The target is a YqcC family protein from Gammaproteobacteria: MRRGVRLGELLLDLEAALRKAALWESQPPDPQALASTEPFCIDTLDFCQWLQFVFLPRMHEILDAGLPLPDKCAIAEMAEVHFAAVATSCDSVMQVLRRIDAVVAEKPGFPVRR

The starting binder is a nanobody, numbered sequentially along its chain: QVQLVESGGGLVQAGDSLRLSCAASGLTGSIDAMGWFRQAPGREREFVASILLFNFGTYGTDSVKGRFAISRDNAKNTMYLQMNSLKPEDTAVYYCAARPGLNLETEPDYWGQGTQVTVSS

A model of the two together, with the target as the first chain:
């Protein structure tokens, strides 16, 4: 349970970091863009749009429903590739993403029953 | 239409490795997870591992701890199960599965036809 509370706080920090960096959009993307089957919606969304409109809502859904956290989450690794490719630096977003990955990778939660 | 095709099964000796592949086609945006299940003769189908499509987060059952790893190829709509240090008790038909929703306690909606893995001692 402590991991879930700490993760919830980090998700709010991620939103705050995106807003402070002016990377938070007021209008959602086209529903077709959100329905991409490509990893990270790389064909239809910018990475920060993916963070705002896919990653954050899905992580909140896991926490709100009390679902088990995964054993690993490598979002910061993908973000490093993205930011290097576009020559954009956003240290506050990267810091939060690294902390999110670290919290998820701590002591495993309950295993999936079956 | 979602279709899942497994490959990579076979007959190996204990201690060997195999990599299973699941080629997916027709995935929709409503699919949230993919995974592997297995069924040995006379036994119930059991969960092995799954991966969440949105963040590549993974889950695995205790009996394969440290030996199996699930991953997804970003470019190819292909999911993998790397199976190391195989044991005779890993002998089963392995099924790829896909599902909507993040609650992994419910049954997946879509299943492949299965690939046989046989581990001899």
């Amino acid at each position: 349970m402590r991991r879930g509370v700490r993760l919830g706080e980090l998700l709010l920090d991620l939103e705050a970091a995106l807003r402070k960096a002016a990377l938070w959009e007021s209008q959602p993307p086209d529903p077709q863009a959100l329905a991409s089957t490509e990893p990270f919606c790389i064909d239809t969304l910018d990475f920060c749009q993916w963070l705002q409109f896919v990653f954050l809502p899905r992580m909140h859904e896991i926490l709100d429903a009390g679902l088990p956290l995964p054993d690993k989450c490598a979002i910061a690794e993908m973000a490093e590739v993205h930011f290097a490719a576009v020559a954009t630096s956003c240290d506050s977003v990267m810091q939060v993403l690294r902390r999110i990955d670290a919290v998820v990778a701590e002591k495993p939660g309950f295993p999936v029953r079956r | 239409q979602v279709q899942l095709v497994e490959s990579g099964g076979g007959l190996v000796q204990a201690g060997d490795s195999l990599r299973l592949s699941c080629a997916a086609s027709g995935l929709t945006g409503s699919i949230d997870a993919m995974g592997w299940f297995r069924q040995a003769p006379g036994r119930e189908r059991e969960f092995v591992a799954s991966i969440l499509l949105f963040n590549f987060g993974t889950y695995g059952t205790d009996s394969v701890k440290g030996r199996f790893a699930i991953s997804r190829d970003n470019a190819k709509n292909t999911m993998y199960l790397q199976m190391n240090s195989l044991k005779p008790e890993d002998t089963a038909v392995y099924y790829c599965a896909a599902r909507p929703g993040l609650n992994l306690e419910t049954e997946p909606d879509y299943w492949g036809q299965g690939t046989q893995v046989t581990v001899s001692s």

The site combines a largely hydrophobic helical surface, including target Phe55, Arg58, Met59 and Ile62, with loops around target Pro39 and Pro68. The binder's CDR2 makes most of the contacts, helped by CDR1, CDR3 and the framework.

Every structure and binding outcome here is computed, not measured. Each variant is built on the best design so far, the incumbent, and compared with it. Changes are always in the binder, and the residues they touch belong to the target.

## Variant 1

We begin with G29N+T58S+Y59F. Binder Gly29 grazes target Ala35 and Thr37, Thr58 pairs backbones with Asp71, and Tyr59 lies against Pro68, Leu69 and Pro70, hydrogen-bonding to the Pro68 backbone. The prediction flags this variant as looser than the incumbent.

Asn29 now rests on target Ala35, and Ser58 extends the pairing to Lys72. Phe59 keeps the packing but loses the hydrogen bond, a plausible cost of removing the hydroxyl.

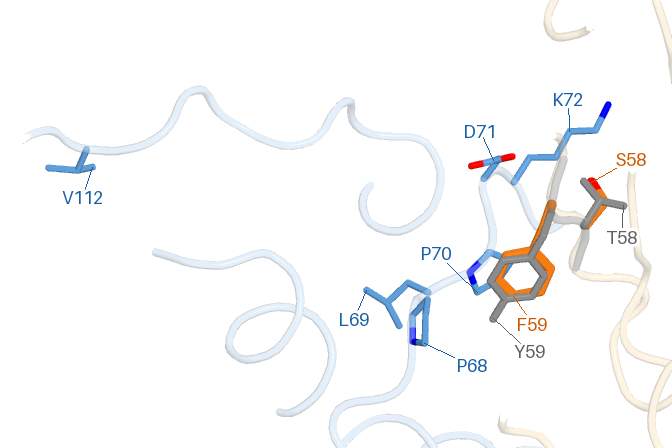
Y59F and T58S beside target Pro68 through Lys72, with old side chains gray, new ones orange and target residues blue. Throughout, dashed lines are the polar contacts of just the one model drawn; some don't hold up in repeat predictions, and the text doesn't count them.

## Variant 2

Next is G29R+F54L+E105D. Binder Gly29 skims the target, Glu105 has no steady partner, and Phe54 nestles against target Phe55, Arg58, Met59 and Ile62. Predicted affinity falls sharply.

No reliable complex emerges. Shrinking the aromatic side chain is a natural suspect, but the changes cannot be separated.

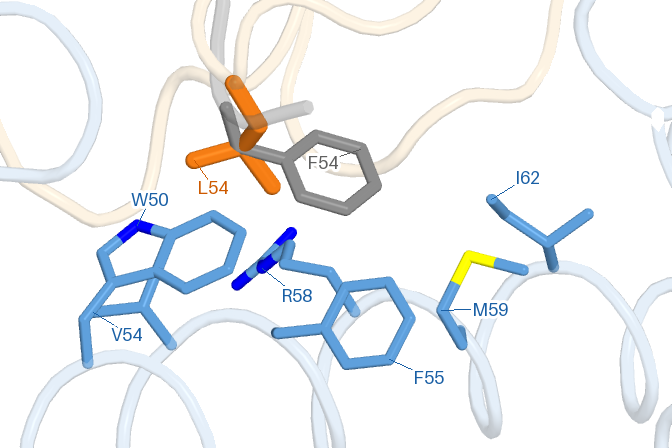
F54L near target Phe55, Arg58, Met59 and Ile62.

## Variant 3

L53Q replaces a CDR2 leucine with no lasting target contact. Against the incumbent, the computed outcome is a large loss.

The binder cannot be placed with confidence, and the contacts do not explain why.

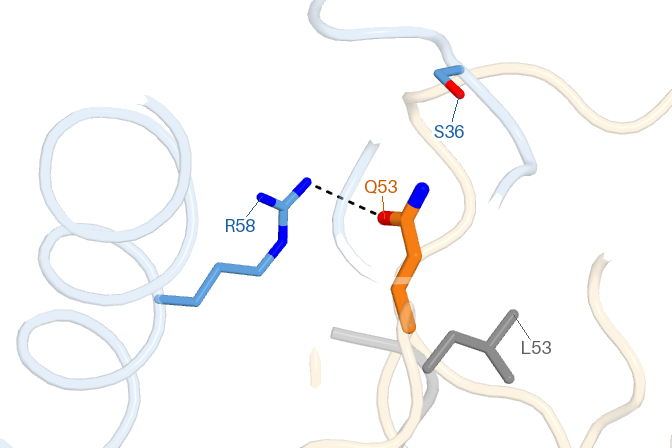
L53Q with target Ser36 and Arg58.

## Variant 4

Now consider N55F+F56L+N103D. Binder Asn55 touches target Phe55, Cys73 and Ile75, Phe56 covers Pro39 and Phe40, and Asn103 meets Leu67. The combination is predicted to enhance affinity and becomes the incumbent.

The binder's new Phe55 keeps the old partners and adds target Phe40, Trp50, Met59 and Pro70. Leu56 and Asp103 retain their predecessors' contacts. Binder Phe54 leaves target Ile62 but gains Val54 and a backbone hydrogen bond with Phe40. Replacing a polar amide with a ring in a hydrophobic pocket probably helps, though that change is not tested alone.

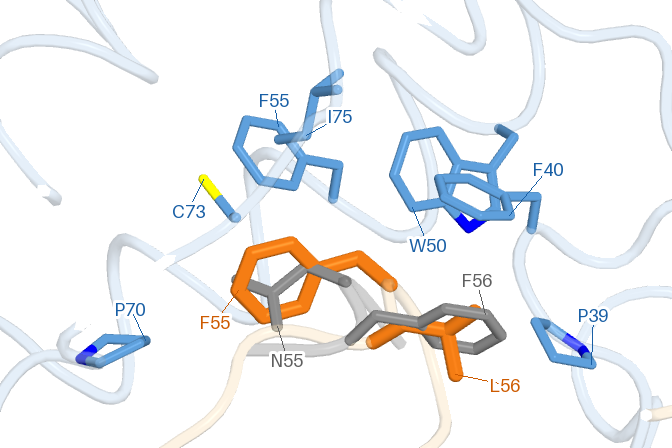
N55F and F56L among target Pro39, Phe40, Trp50, Phe55, Cys73 and Ile75.

## Variant 5

L104P changes a CDR3 leucine that has no consistent partner. The modelled binder is likely tighter, and we carry it forward.

Pro104 settles against target Pro68, while binder Asn74 leaves target Pro39. Proline may both supply a nonpolar contact and stiffen the loop.

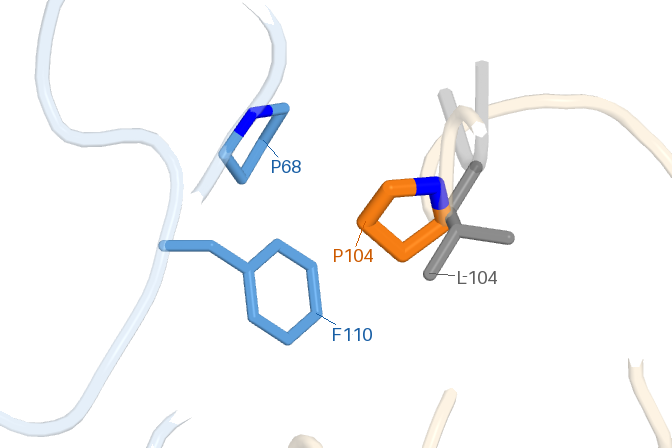
L104P with target Pro68 and Phe110.

## Variant 6

Y59W enlarges the tyrosine that lines target Pro68 through Pro70 and bonds to the Pro68 backbone. In the calculation, it hurts binding.

Trp59 bonds to the target's Leu69 backbone instead and loses Pro68. Binder Phe54 loses target Val54 and its Phe40 bond, and binder Phe55 loses Ile75, suggesting that the larger ring unsettles CDR2.

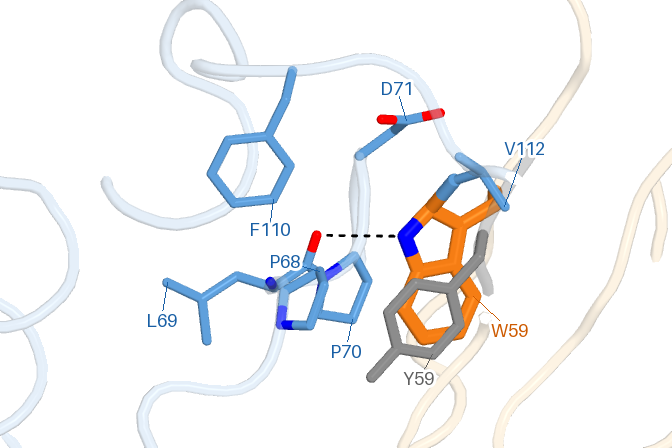
Y59W beside target Pro68, Leu69 and Pro70.

## Variant 7

F55P alters the ring seated among target Trp50, Phe55, Met59, Pro70, Cys73 and Ile75. This one is flagged as probably far looser.

The pose shifts. Pro55 touches target Pro39 and Phe40, binder Leu56 moves toward the vacated pocket, and binder Phe54 loses its backbone bond. Proline probably cannot fill the space and may distort the loop.

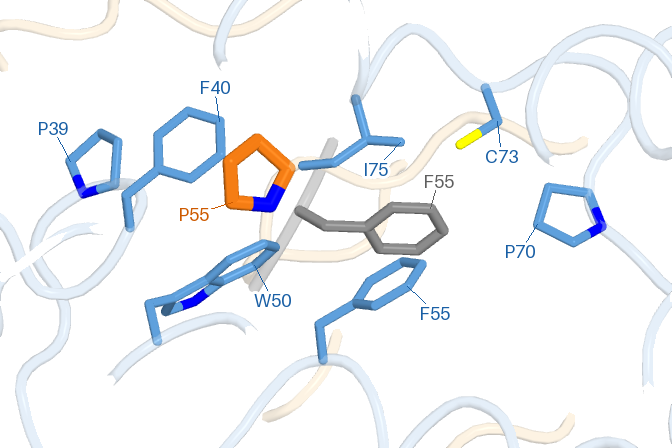
F55P with target Pro39, Phe40, Trp50, Phe55 and Cys73.

## Variant 8

In L53F+L56Y+E105I, the outgoing Leu53 brushes target Pro39, Leu56 sits on Pro39 and Phe40, and Glu105 grazes Pro68, Pro111 and Arg114. Computed affinity falls.

Phe53 and Ile105 find no steady partners, and Tyr56 keeps only target Pro39. Binder Asn74 replaces Arg72 against that proline. The added bulk seems to buy no useful packing.

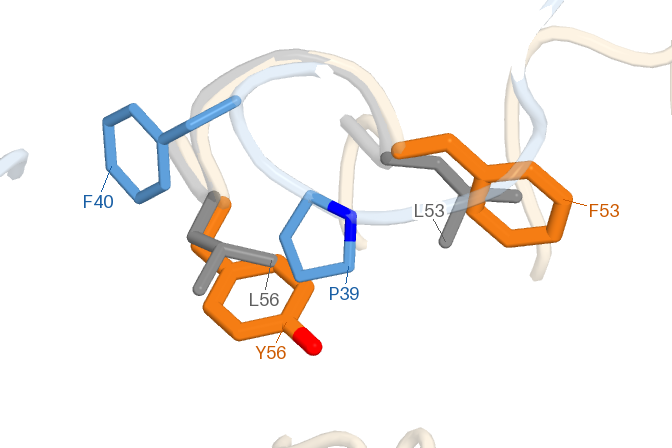
L56Y and L53F near target Pro39 and Phe40.

## Variant 9

We turn to F54N+G57W+Y59F. Binder Phe54 contacts target Val54, Phe55 and Arg58 and pairs backbones with Phe40. Gly57 skims Pro70, Lys72 and Cys73, and Tyr59 bonds to Pro68. The predicted outcome is a loss.

Asn54 trades its packing for hydrogen bonds to the target's Ser36 and Glu38 backbones, and Phe59 lacks the Pro68 bond. Trp57 reaches target Met59, Leu69, Pro70 and Cys73, while binder Phe55 loses Pro70, Cys73 and Ile75. The two rings may compete for space.

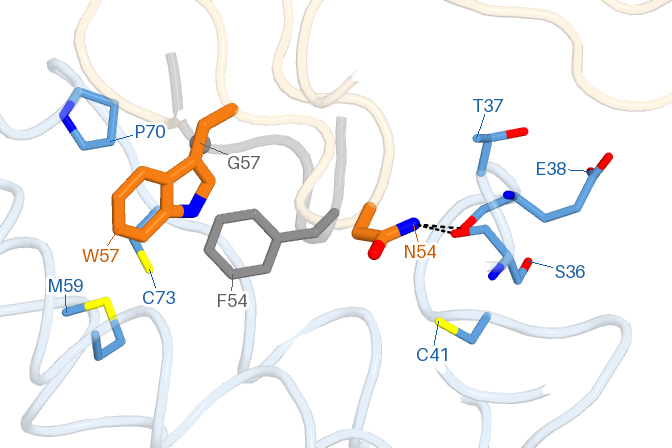
F54N and G57W with target Ser36, Glu38, Met59, Pro70 and Cys73.

## Variant 10

Take D32E+F54L+P104Y. Binder Asp32 forms a salt bridge with target Arg58, Phe54 leans on the neighbouring helical surface, and Pro104 meets Pro68. Together the changes are predicted to diminish affinity greatly.

Glu32 keeps the bridge and Tyr104 still touches target Pro68. Leu54 keeps its backbone bond but packs only on target Val54, while binder Phe55 loses Pro70 and Leu56 loses Phe40. Thinner hydrophobic packing may be responsible.

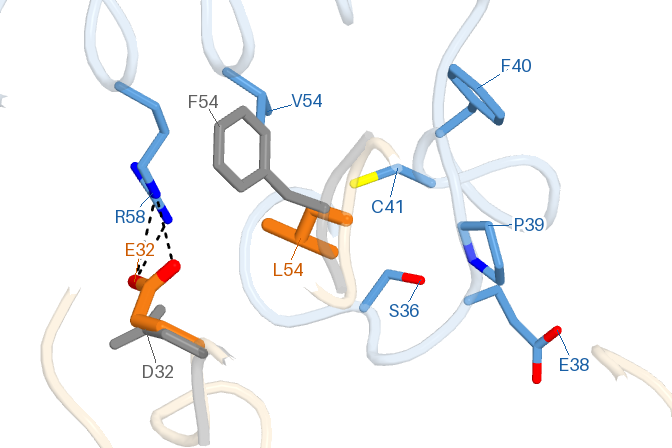
F54L and D32E near target Phe40, Val54 and Arg58.

## Variant 11

D32N+F54L+Y59L changes the salt bridge partner of target Arg58, the ring against Val54 and Phe55, and the tyrosine bonded to Pro68. The modelled binder is likely much looser.

There is no dependable pose. Removing a charge and two aromatic rings plausibly weakens several anchors at once.

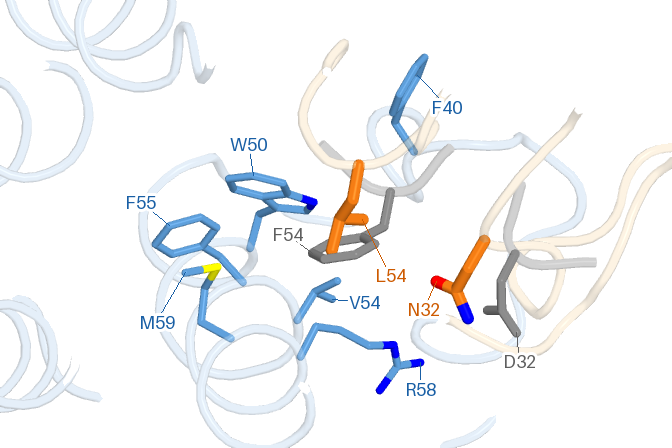
F54L and D32N with target Val54, Phe55 and Arg58.

## Variant 12

With D32Y+D103S+E105R, we replace acids that bridge to target Arg58, touch Leu67 and brush Pro68, Pro111 and Arg114, respectively. This hurts predicted binding.

Tyr32 lies against target Arg58 without a salt bridge, Ser103 keeps Leu67, and Arg105 only grazes Pro68. Losing negative charge near target arginines is a reasonable explanation.

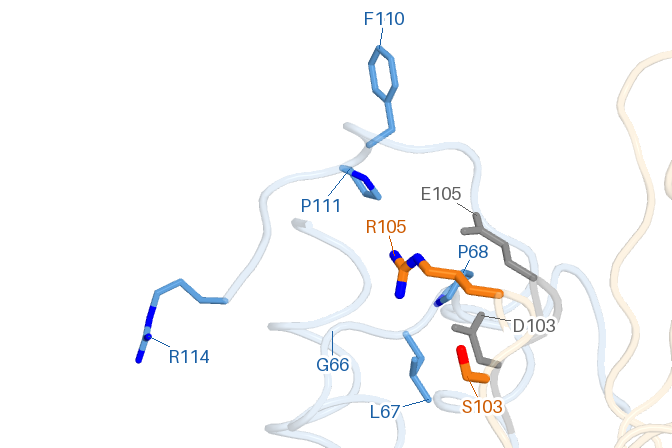
D103S and E105R near target Leu67, Pro68 and Arg114.

## Variant 13

Next comes F55L+D103E+E105L. Binder Phe55 fills the pocket by target Trp50, Asp103 touches Leu67, and Glu105 makes only glancing contacts. The prediction is probably indistinguishable from the incumbent, which stays.

Leu55 retains target Trp50, Phe55 and Cys73, Glu103 keeps Leu67, and Leu105 has no stable partner. Binder Leu52 picks up target Pro70, and the hydrogen bonds around target Asp71 rearrange. A smaller hydrophobe appears tolerable at 55, at least in this company.

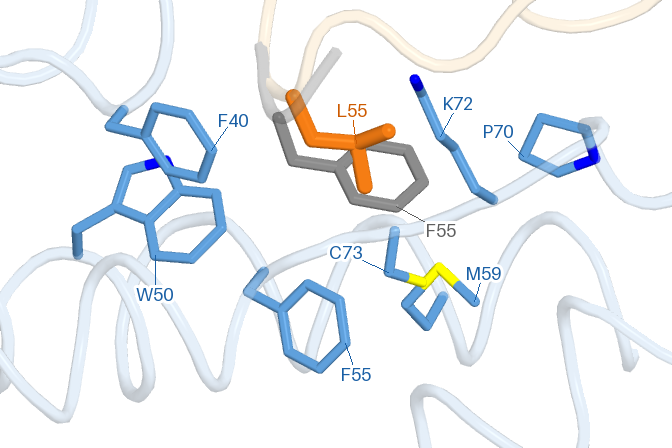
F55L among target Trp50, Phe55 and Cys73.

## Variant 14

F54E+T58D+Y59S changes the ring on the target's helical surface, the threonine paired with Asp71 and Lys72, and the tyrosine along Pro68 through Pro70. Modelled affinity drops steeply.

No convincing arrangement is found. Burying Glu54, placing Asp58 near target Asp71 and removing the tyrosine ring could each contribute.

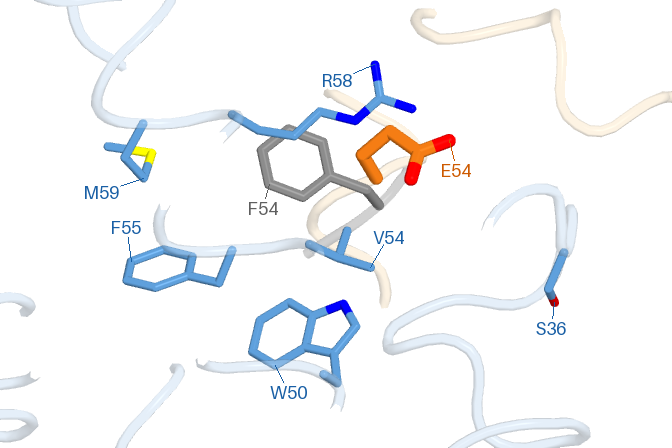
F54E, laid onto the earlier design's pose, near target Val54, Phe55, Arg58 and Met59.

## Variant 15

In T28N+F55E+D103F, the outgoing Thr28 grazes target Thr37, binder Phe55 occupies the hydrophobic pocket, and Asp103 meets Leu67. The computed result is a heavy loss.

The pose is too uncertain to read. A carboxylate in that oily pocket is the likeliest problem, although it is not isolated.

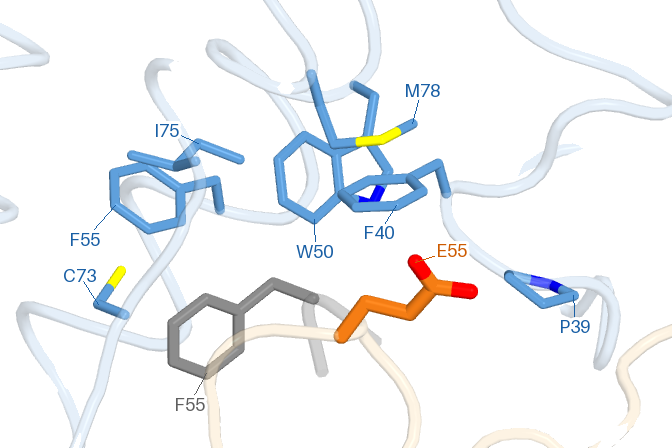
F55E with target Trp50, Phe55, Cys73 and Ile75.

## Variant 16

L56K replaces the leucine resting on target Pro39 and Phe40. It is expected to diminish affinity.

Lys56 keeps only target Phe40. Binder Phe54 gains target Met59 but loses its Phe40 backbone bond, and binder Arg72 loses its bond to Thr37. A flexible, charged side chain seems a poor match for this nonpolar patch.

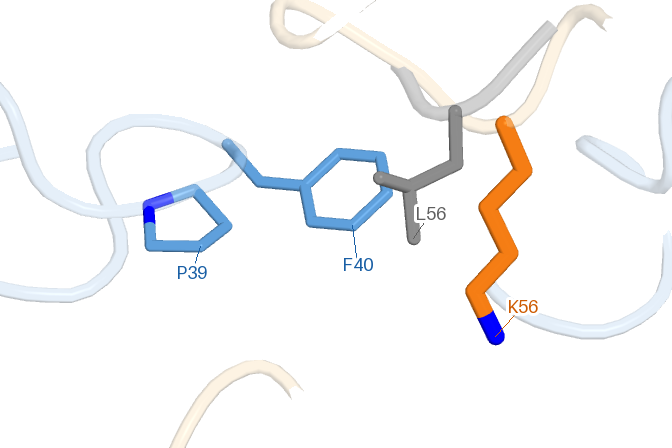
L56K beside target Pro39 and Phe40.

## Variant 17

Now we have G29S+L53Q+P100L. Binder Gly29 skims target Ala35 and Thr37, Leu53 brushes Pro39, and Pro100 has no steady contact. The binder is predicted to be tighter and becomes the incumbent.

Ser29 packs against target Ala35, and binder Phe54 adds target Met59. Gln53 still only grazes Pro39, and Leu100 has no partner. These modest differences do not identify a cause. L53Q fared very poorly alone in the starting design, so its effect apparently depends on context.

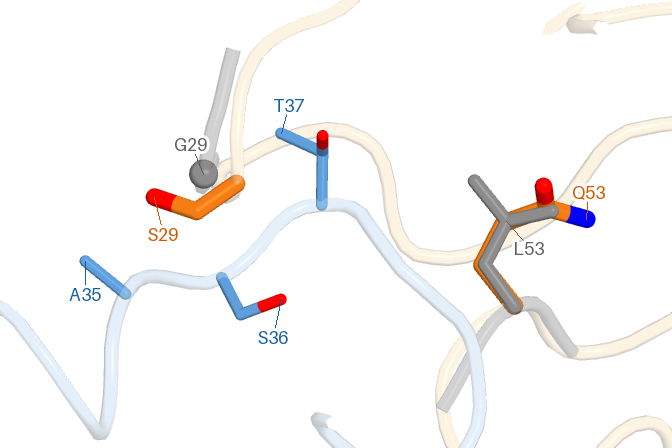
G29S and L53Q near target Ala35, Ser36 and Thr37.

## Variant 18

Consider L27Y+F54W+L102F. Binder Leu27 grazes target Thr37, Phe54 contacts Val54, Phe55, Arg58 and Met59, and Leu102 spans Arg58, Glu61 and Ile62. Predicted binding suffers badly.

Trp54 adds target Trp50, but Phe102 keeps only Ile62 and Tyr27 has no steady partner. Binder Asp32 loses its salt bridge, and Ser29 leaves target Ala35. The larger rings may crowd the surroundings of target Arg58.

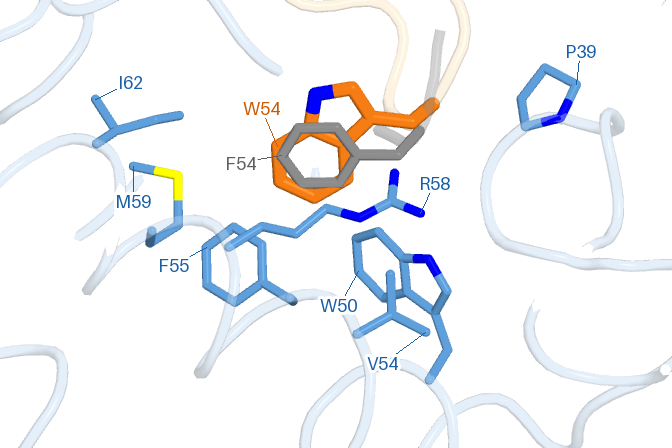
F54W among target Trp50, Val54, Phe55, Arg58 and Met59.

## What this target wants

The best design is variant 17, which also carries N55F+F56L+N103D and L104P. Its modelled interface is confident, and it is predicted to bind far better than the start.

Its sequence is: QVQLVESGGGLVQAGDSLRLSCAASGLTSSIDAMGWFRQAPGREREFVASILQFFLGTYGTDSVKGRFAISRDNAKNTMYLQMNSLKPEDTAVYYCAARLGLDPETEPDYWGQGTQVTVSS

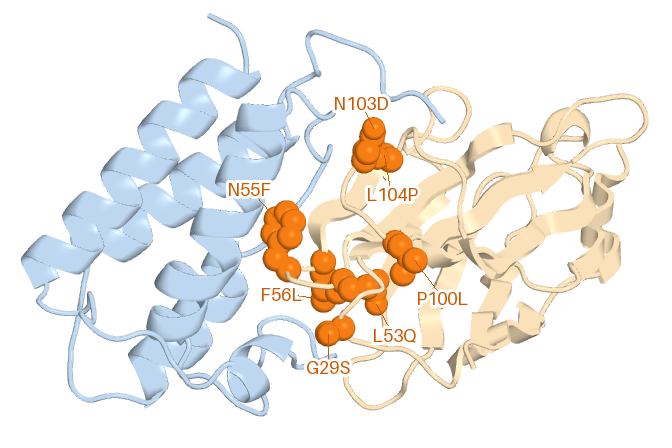
The final complex, with the target pale blue, the binder pale orange and side chains that differ from the start as orange spheres.

The predictions favor a hydrophobic CDR2. Binder position 55 suits phenylalanine, or perhaps leucine, in the pocket by target Trp50, Phe55 and Cys73. Position 54 favors phenylalanine against the helical surface, although every replacement came with other changes. Leucine at 56 covers target Pro39 and Phe40, and tyrosine at 59 offers both packing and a hydrogen bond to the Pro68 backbone.

Around that core, the models favor binder Asp32 opposite target Arg58, backbone pairing from position 58 to target Asp71 and Lys72, Leu102 on the helix and Pro104 against target Pro68. They argue against charges at binder positions 54 to 56, proline at 55, and bulkier rings that gain local contacts while displacing their neighbours.